The target is a bacterial metalloregulator ArsR/SmtB family transcription factor.

Target sequence: MEPGCDRRDHGRDLQEFGVRERSFHRAARMLHAAGDEARLRLLVRLSEGERCVTDLAAGSDERMSTVSQRLKVLKGEGLVTGRREGKHVYYTLADRHVYDVILSILAHADEQDSSGKDG

Starting binder sequence: SRMRRLAREIAREAEENPLDEEGIRRLLKERSEELSAEEAEELLRHLREEIREYAKRLKDPNPARVVHWTVSQYMQRLIIEKRRAQ

Predicted starting complex, target first:
């Protein structure tokens, strides 16, 4: 069984991408939430597996309350999930789709930034 | 080191027998079951190095991303659980 033909085509209507109209609004909110540099850094940290707020704050000079507020924004838009175990809340990326988007956009940005350093 | 050698063995086995996420979790469970939290942390560092080298050999990043995602999710939770048990 071969991989099917890629049905994605730029300039085609939304039905050919398998994307419902309401999904555009939700995706835009997700991208807006991820578009803050500090929140993006948290998403990258979470791409390495689940972590608690204390652990995430220890990796920066910011207060735990500030880190916690950022995680609540990300959770509210479905980019991360939290689970309570004992005295801690552990966060992780919501799923592999989020993981892939974060890594891909950073890889692309890194390529663009690297070309700005002419030898 | 013993954890670096173990990471290389895990990477070799995973490459020789392509595994889905469930298979990778089983392999990690088998190899990490008796490790301390500190040993599991060291193993994870070496596994990340192996995954990085694996990714360099690929045109398509997706297989390496599946491995990185699965290893990271499993090992970080395992380390947390081991620390609480210790």
């Amino acid at each position: 069984m071969e991989p099917g033909c890629d049905r994605r085509d730029h300039g085609r209507d939304l039905q050919e991408f398998g994307v419902r109209e309401r999904s555009f609004h939700r995706a835009a909110r997700m991208l807006h939430a991820a578009g803050d540099e500090a929140r993006l850094r948290l998403l990258v940290r979470l791409s390495e597996g689940e972590r608690c707020v204390t652990d995430l704050a220890a990796g920066s000079d910011e207060r735990m309350s500030t880190v916690s507020q950022r995680l609540k924004v990300l959770k509210g838009e479905g980019l991360v999930t939290g689970r309570r175990e004992g005295k801690h809340v552990y966060y992780t990326l919501a799923d592999r789709h989020v993981y892939d988007v974060i890594l891909s956009i950073l890889a692309h940005a890194d390529e663009q930034d690297s070309s700005g350093k002419d030898g | 080191s013993r954890m670096r050698r173990l990471a290389r063995e895990i990477a070799r086995e995973a490459e020789e027998n392509p595994l889905d996420e469930e298979g990778i979790r089983r392999l990690l469970k088998e190899r990490s079951e008796e490790l301390s939290a500190e040993e599991a942390e060291e193993l994870l560092r070496h596994l990340r190095e192996e995954i990085r080298e694996y990714a360099k050999r690929l045109k398509d990043p997706n297989p390496a991303r599946v491995v990185h995602w699965t290893v990271s999710q499993y090992m970080q939770r395992l380390i947390i659980e081991k620390r609480r048990a210790q």

All structures were computed, and every effect on binding was inferred from those models rather than measured.

## Mutant 1

Q76L+R84H changed the binder's fourth helix, where Gln76 lay against target Gly49 and Arg84 formed a salt bridge with target Glu85. Think of the pair as a large downgrade to predicted binding. The complex could not be modelled reliably, and the two effects could not be separated.

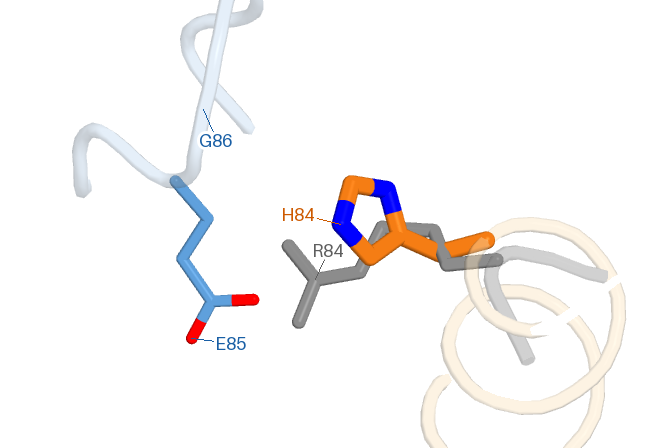
R84H overlaid on the parent's pose near target Glu85 and Gly86, with the old side chain gray, the new one orange and target residues blue. Each close-up shows one of several predicted models, with close polar atoms joined by dashes; the text counts only contacts that most of the models share.

## Mutant 2

S72T+Q73W+Q76L+I80T altered one face of helix 4. Ser72 had touched target Glu48, Gln73 had hydrogen-bonded to Thr92, Gln76 had met Gly49, and Ile80 had rested on Glu50 and Tyr90. The mutations rendered the binder far less potent in prediction, with no dependable placement. Bulky tryptophan may have fitted poorly in a polar site, though Q76L was again present.

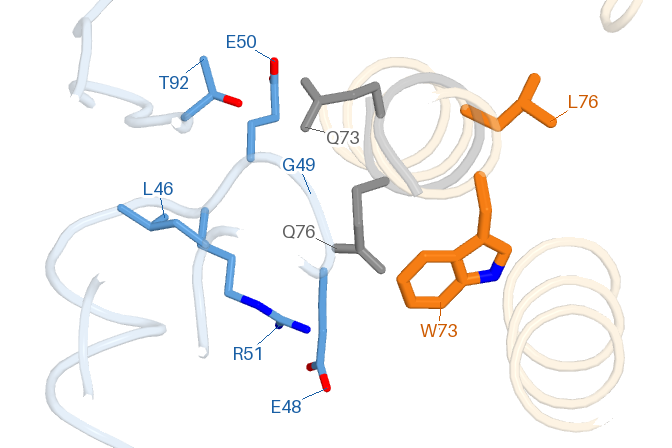
Q73W and Q76L overlaid on the parent's pose near target Glu48, Gly49, Glu50 and Thr92.

## Mutant 3

In N62L+V66I+R77K+I80P, Asn62 had hydrogen-bonded to target Arg96, which Val66 grazed. Arg77 had met target Glu50 and Arg83, and Ile80 had met Glu50 and Tyr90. The flag was a possible large affinity loss. The docking was uncertain; proline, lacking a backbone NH, could have disrupted helix 4.

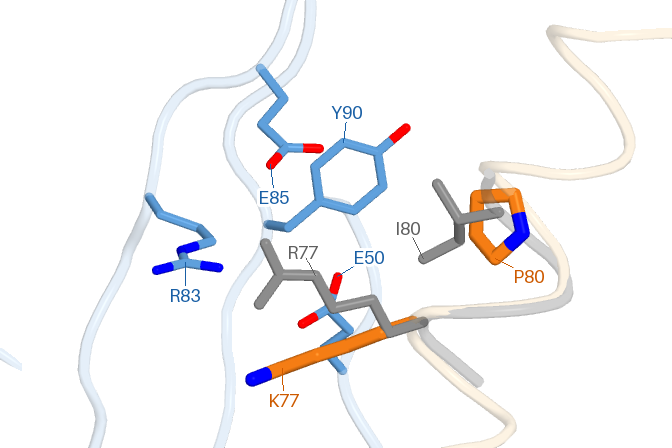
R77K and I80P overlaid on the parent's pose near target Glu50, Arg83, Glu85 and Tyr90.

## Mutant 4

R77Q neutralized a binder arginine lying against target Glu50 and close to the like charge of Arg83. Predicted affinity declined steeply from the parent, and no credible complex emerged. Attraction to Glu50 probably mattered more than repulsion from Arg83.

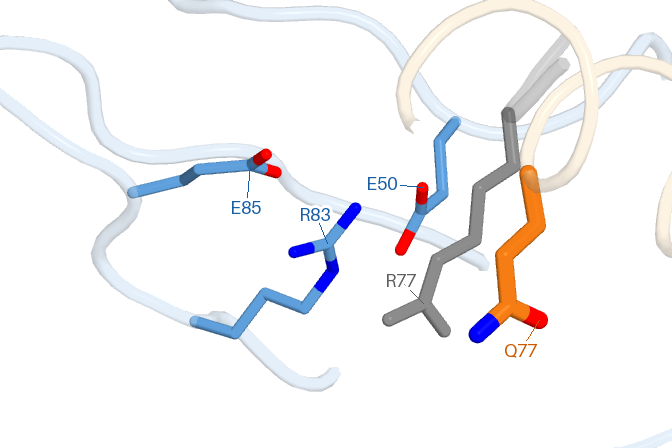
R77Q near target Glu50, Arg83 and Glu85.

## Mutant 5

R84H alone replaced the binder's salt-bridge partner for target Glu85. The variant showed better predicted binding and became the parent. His84 only brushed target Glu85 and Gly86, which did not explain the gain, although binder Arg77 now formed a salt bridge with target Glu50. The result pointed to Q76L as the liability in mutant 1.

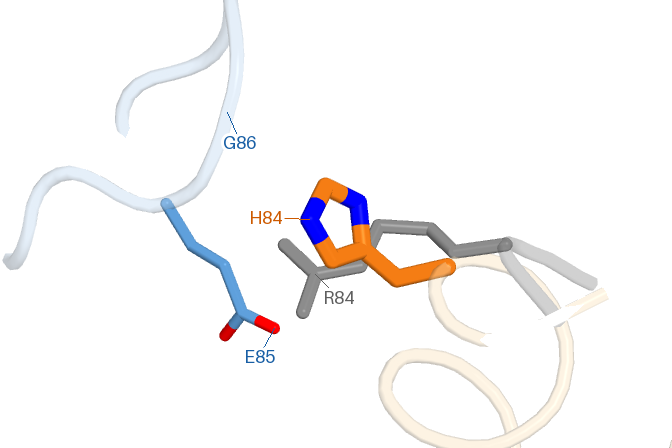
R84H near target Glu85 and Gly86.

## Mutant 6

R77K changed the binder residue bridging to target Glu50 beside Arg83. The bottom line was poorer predicted binding. Lys77 still touched Glu50 but lost the salt bridge, suggesting that the site needed arginine's reach and broad guanidinium group as well as its charge.

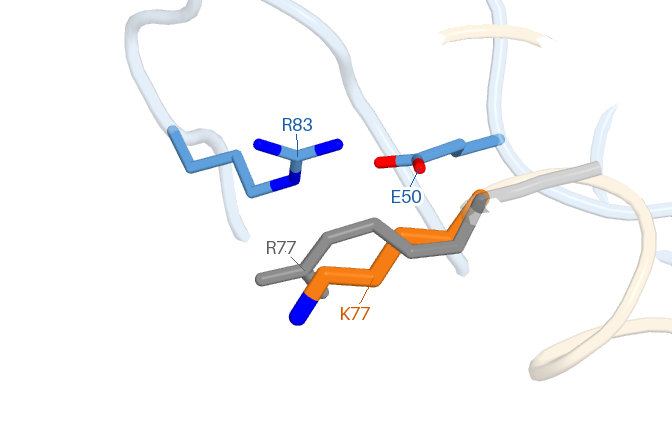
R77K near target Glu50 and Arg83.

## Mutant 7

E33R+R45E+S72V+E81R combined two binder positions lacking steady target contact with Ser72, against target Glu48, and Glu81, at the fringe of Glu85. Think of the set as neutral for predicted binding; the parent stayed. Val72 reached target Glu48 and Gly49. Elsewhere, gains such as a salt bridge from binder Arg48 to target Glu48 may have offset losses such as that from binder Glu21 to target Arg96.

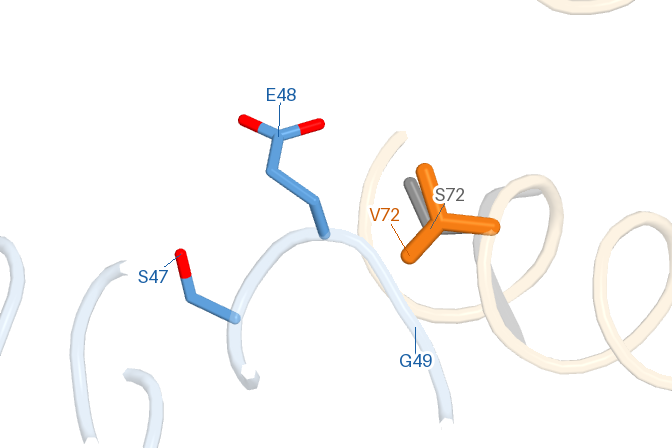
S72V near target Ser47, Glu48 and Gly49.

## Mutant 8

Q76S+E81A shortened binder Gln76, against target Gly49, and Glu81, which skimmed target Glu85. The pair rendered the binder more potent in prediction and was carried forward. Ser76 touched both Gly49 and Glu50 and hydrogen-bonded to the Glu50 backbone, while Ala81 remained peripheral. A small hydroxyl plausibly suited this loop, but removing an acid near Glu85 could also have helped.

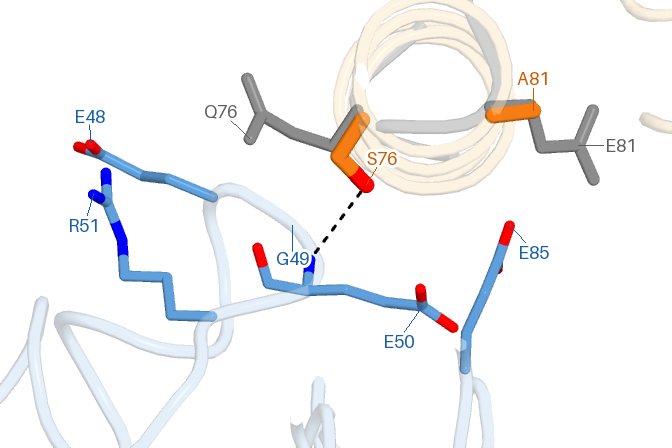
Q76S and E81A near target Gly49, Glu50 and Glu85.

## Mutant 9

H46Y+R77K changed binder His46, on helix 3 with no lasting target contact, and Arg77, paired with target Glu50. The flag was a possible affinity loss. Tyr46 found no partner and Lys77 again lacked the salt bridge, consistent with mutant 6.

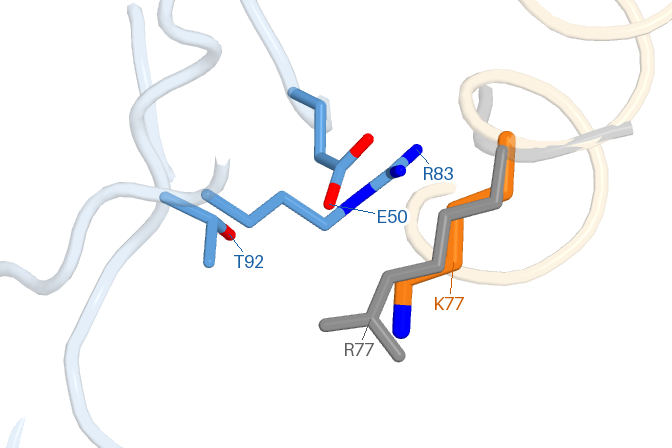
R77K near target Glu50, Arg83 and Thr92.

## Mutant 10

In R48N+R65M+H68E+S72N, binder Arg48 had hydrogen-bonded to the backbone of target Glu48, a residue Ser72 also touched. Arg65 had lain along target Tyr99 and Leu103 and bonded to Ser104, and His68 had leaned on and bonded to Tyr99. Predicted affinity fell far below the parent's. Asn48 lost contact, Met65 touched only target Asp100, Glu68 kept just its hydrogen bond, and Asn72 stayed on Glu48. Reduced packing around Tyr99 was a likely contributor.

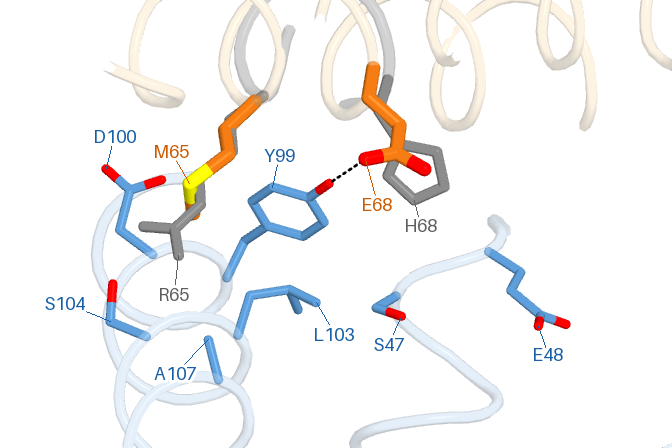
R65M and H68E near target Tyr99, Asp100, Leu103 and Ser104.

## Mutant 11

R48M+R65L+V66A+W69Q replaced binder Arg48 at target Glu48, Arg65 at Tyr99, Leu103 and Ser104, and Val66 at the edge of Arg96. Trp69 had nestled among target Leu93, Asp95, Arg96 and Tyr99. The variant showed much poorer predicted binding and no trustworthy docking. Losing the broad indole surface may have hurt, but it was not tested alone.

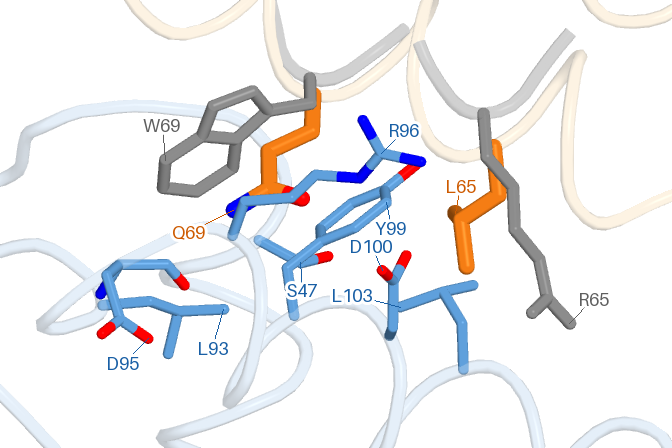
R65L and W69Q overlaid on the parent's pose near target Leu93, Arg96, Tyr99 and Leu103.

## Mutant 12

R48H changed the helix 3 arginine that bonded to the target Glu48 backbone near the like-charged Arg51. The bottom line was essentially unaffected predicted binding, and the parent was kept. His48 rested against Glu48, so the lost hydrogen bond was perhaps balanced by packing and less repulsion.

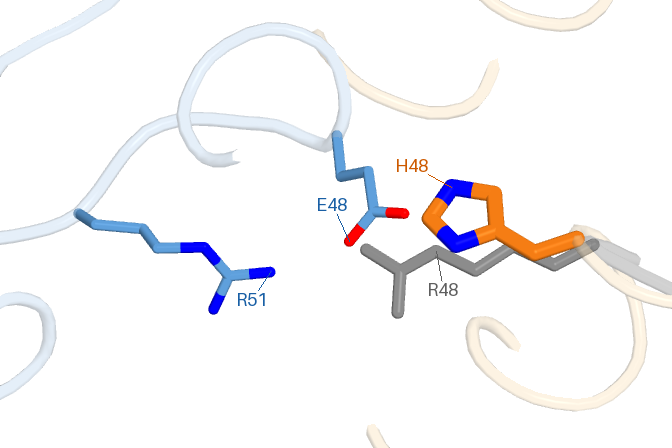
R48H near target Glu48 and Arg51.

## Mutant 13

R65Y put an aromatic ring where binder Arg65 ran along target Tyr99 and Leu103 to bond with Ser104. Think of it as a large downgrade to modelled binding. Tyr65 touched Leu103 and made a backbone hydrogen bond with Tyr99, but lost Ser104. A rigid ring apparently could not replace a flexible chain with a polar tip.

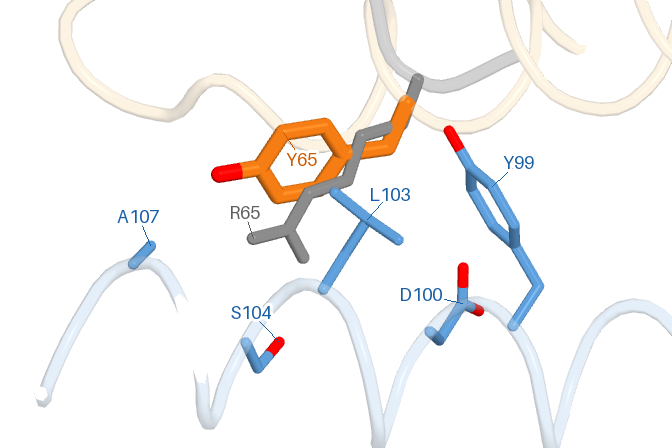
R65Y near target Tyr99, Leu103 and Ser104.

## Mutant 14

L78K introduced a charge at a helix 4 position with no steady target contact. It rendered the binder far less potent in prediction. Lys78 made no steady contact either, so the interface offered no explanation; the leucine may have supported the binder's own fold.

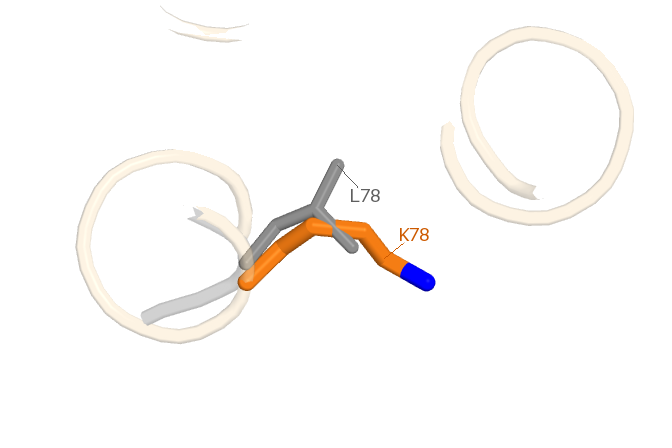
L78K, with no target residue close enough to be drawn.

## Mutant 15

R48Y+R65Y+S76R+R77I replaced binder residues that had bonded, respectively, to the target's Glu48 backbone, Ser104, Glu50 backbone and Glu50 side chain. The flag was a possible severe affinity loss, and the binder's placement was unreliable. Substitutions at 65 and 77 had each been costly alone and probably were here too.

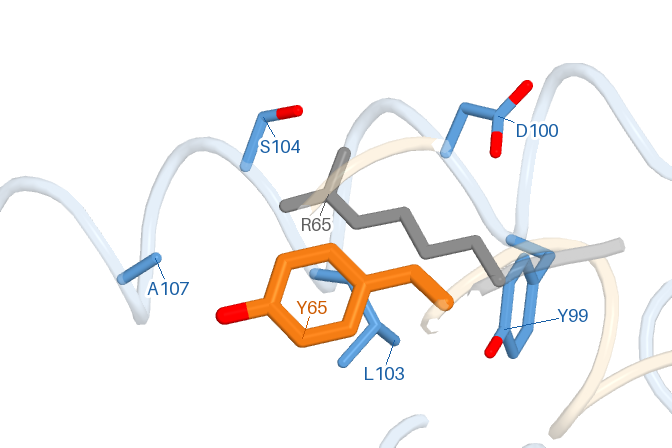
R65Y overlaid on the parent's pose near target Tyr99, Leu103 and Ser104.

## Mutant 16

R48H+R65H+S72T+A81Y changed binder Arg48 and Ser72, both at target Glu48, along with Arg65, at Tyr99, Leu103 and Ser104, and Ala81, just within reach of Glu85. Predicted affinity declined sharply from the parent, with no convincing complex. Histidine may have been too short at 65, though S72T and A81Y could have contributed.

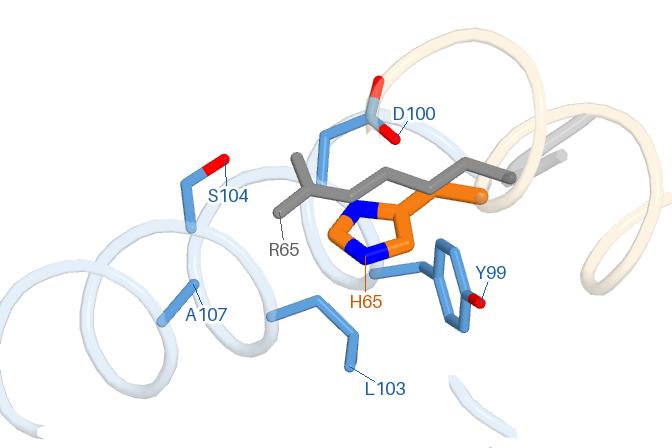
R65H near target Tyr99, Leu103 and Ser104.

## Mutant 17

In A11I+E34G+R48H+V66H, binder Ala11 in helix 1 and Glu34 in a loop had no steady target contacts. Arg48 had bonded to the target Glu48 backbone, and Val66 had grazed Arg96. The variant showed better predicted binding and became the parent. Ile11 and Gly34 stayed off the interface, His48 lay against Glu48, and His66 remained marginal. Binder Arg65 gained a hydrogen bond to the target Leu103 backbone, and binder His68 reached target Glu48. Since R48H alone had been neutral, the combination may have subtly reseated the binder.

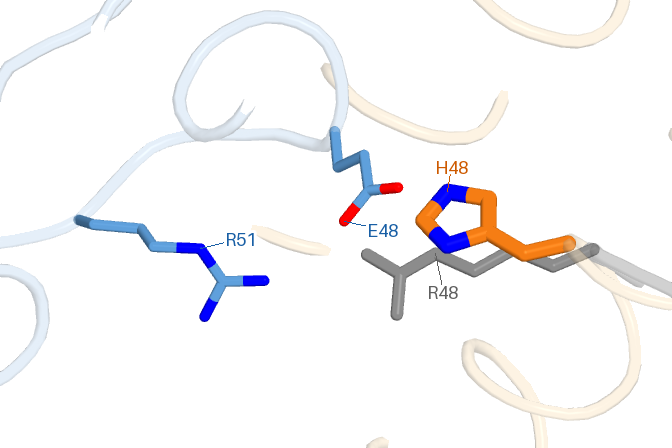
R48H near target Glu48 and Arg51.

## Mutant 18

R65I replaced the binder arginine that lay along target Tyr99 and Leu103 and bonded to Ser104 and the Leu103 backbone. The bottom line was much poorer predicted binding. Ile65 contacted only Tyr99, and binder Trp69 slipped off target Leu93. As with tyrosine, the likely cause was losing arginine's far-reaching hydrogen bonding.

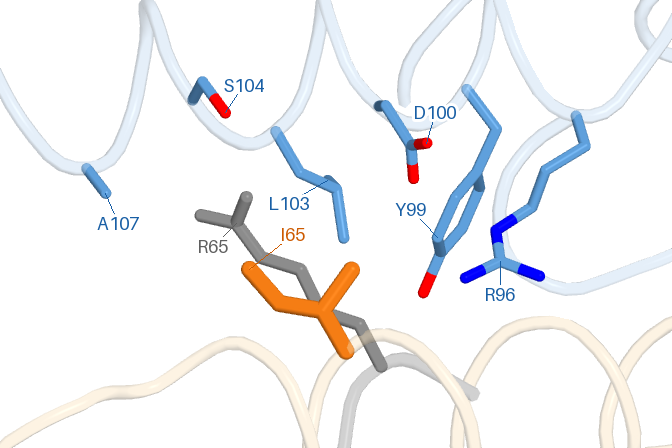
R65I near target Tyr99, Leu103 and Ser104.

## What the predictions favor

The best design was mutant 17, carrying A11I+E34G+R48H+V66H+Q76S+E81A+R84H. It had a confidently modelled interface and far better predicted binding than the start.

Final binder sequence: SRMRRLAREIIREAEENPLDEEGIRRLLKERSEGLSAEEAEELLRHLHEEIREYAKRLKDPNPARHVHWTVSQYMSRLIIAKRHAQ

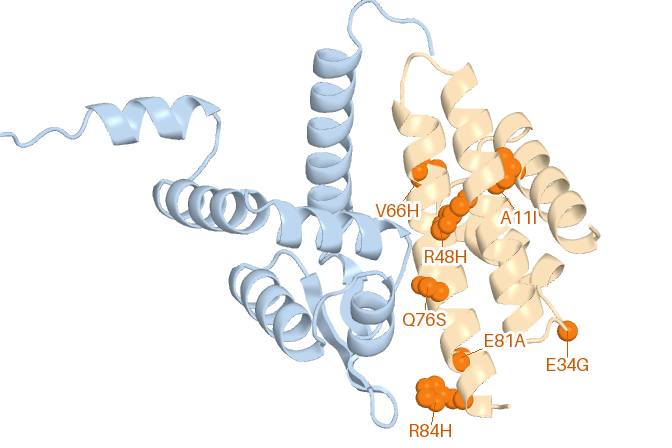
The final complex, with the target pale blue, the binder pale orange and side chains that differ from the start as orange spheres.

Helix 4 carried most of the interface. The predictions most clearly favored two binder arginines: Arg65, running along target Tyr99 and Leu103 to hydrogen-bond with Ser104, and Arg77, pairing with target Glu50. Every mutant that replaced either fared worse, even with lysine at 77.

Between them, the best models kept His68 on target Tyr99, the large aromatic Trp69 among Leu93, Asp95, Arg96 and Tyr99, and polar Gln73 bonded to Thr92. Beyond them, hydrophobic Ile80 rested on target Tyr90. None of these was varied alone.

Against the target's Gly49 and Glu50 loop, the models favored a small polar serine at binder position 76, while leucine or arginine appeared only in much weaker predictions. Position 48 accepted arginine or histidine, 72 tolerated serine or valine, and histidine was preferred to arginine at 84. The predictions argued against a charge at 78 and, less directly, proline within helix 4.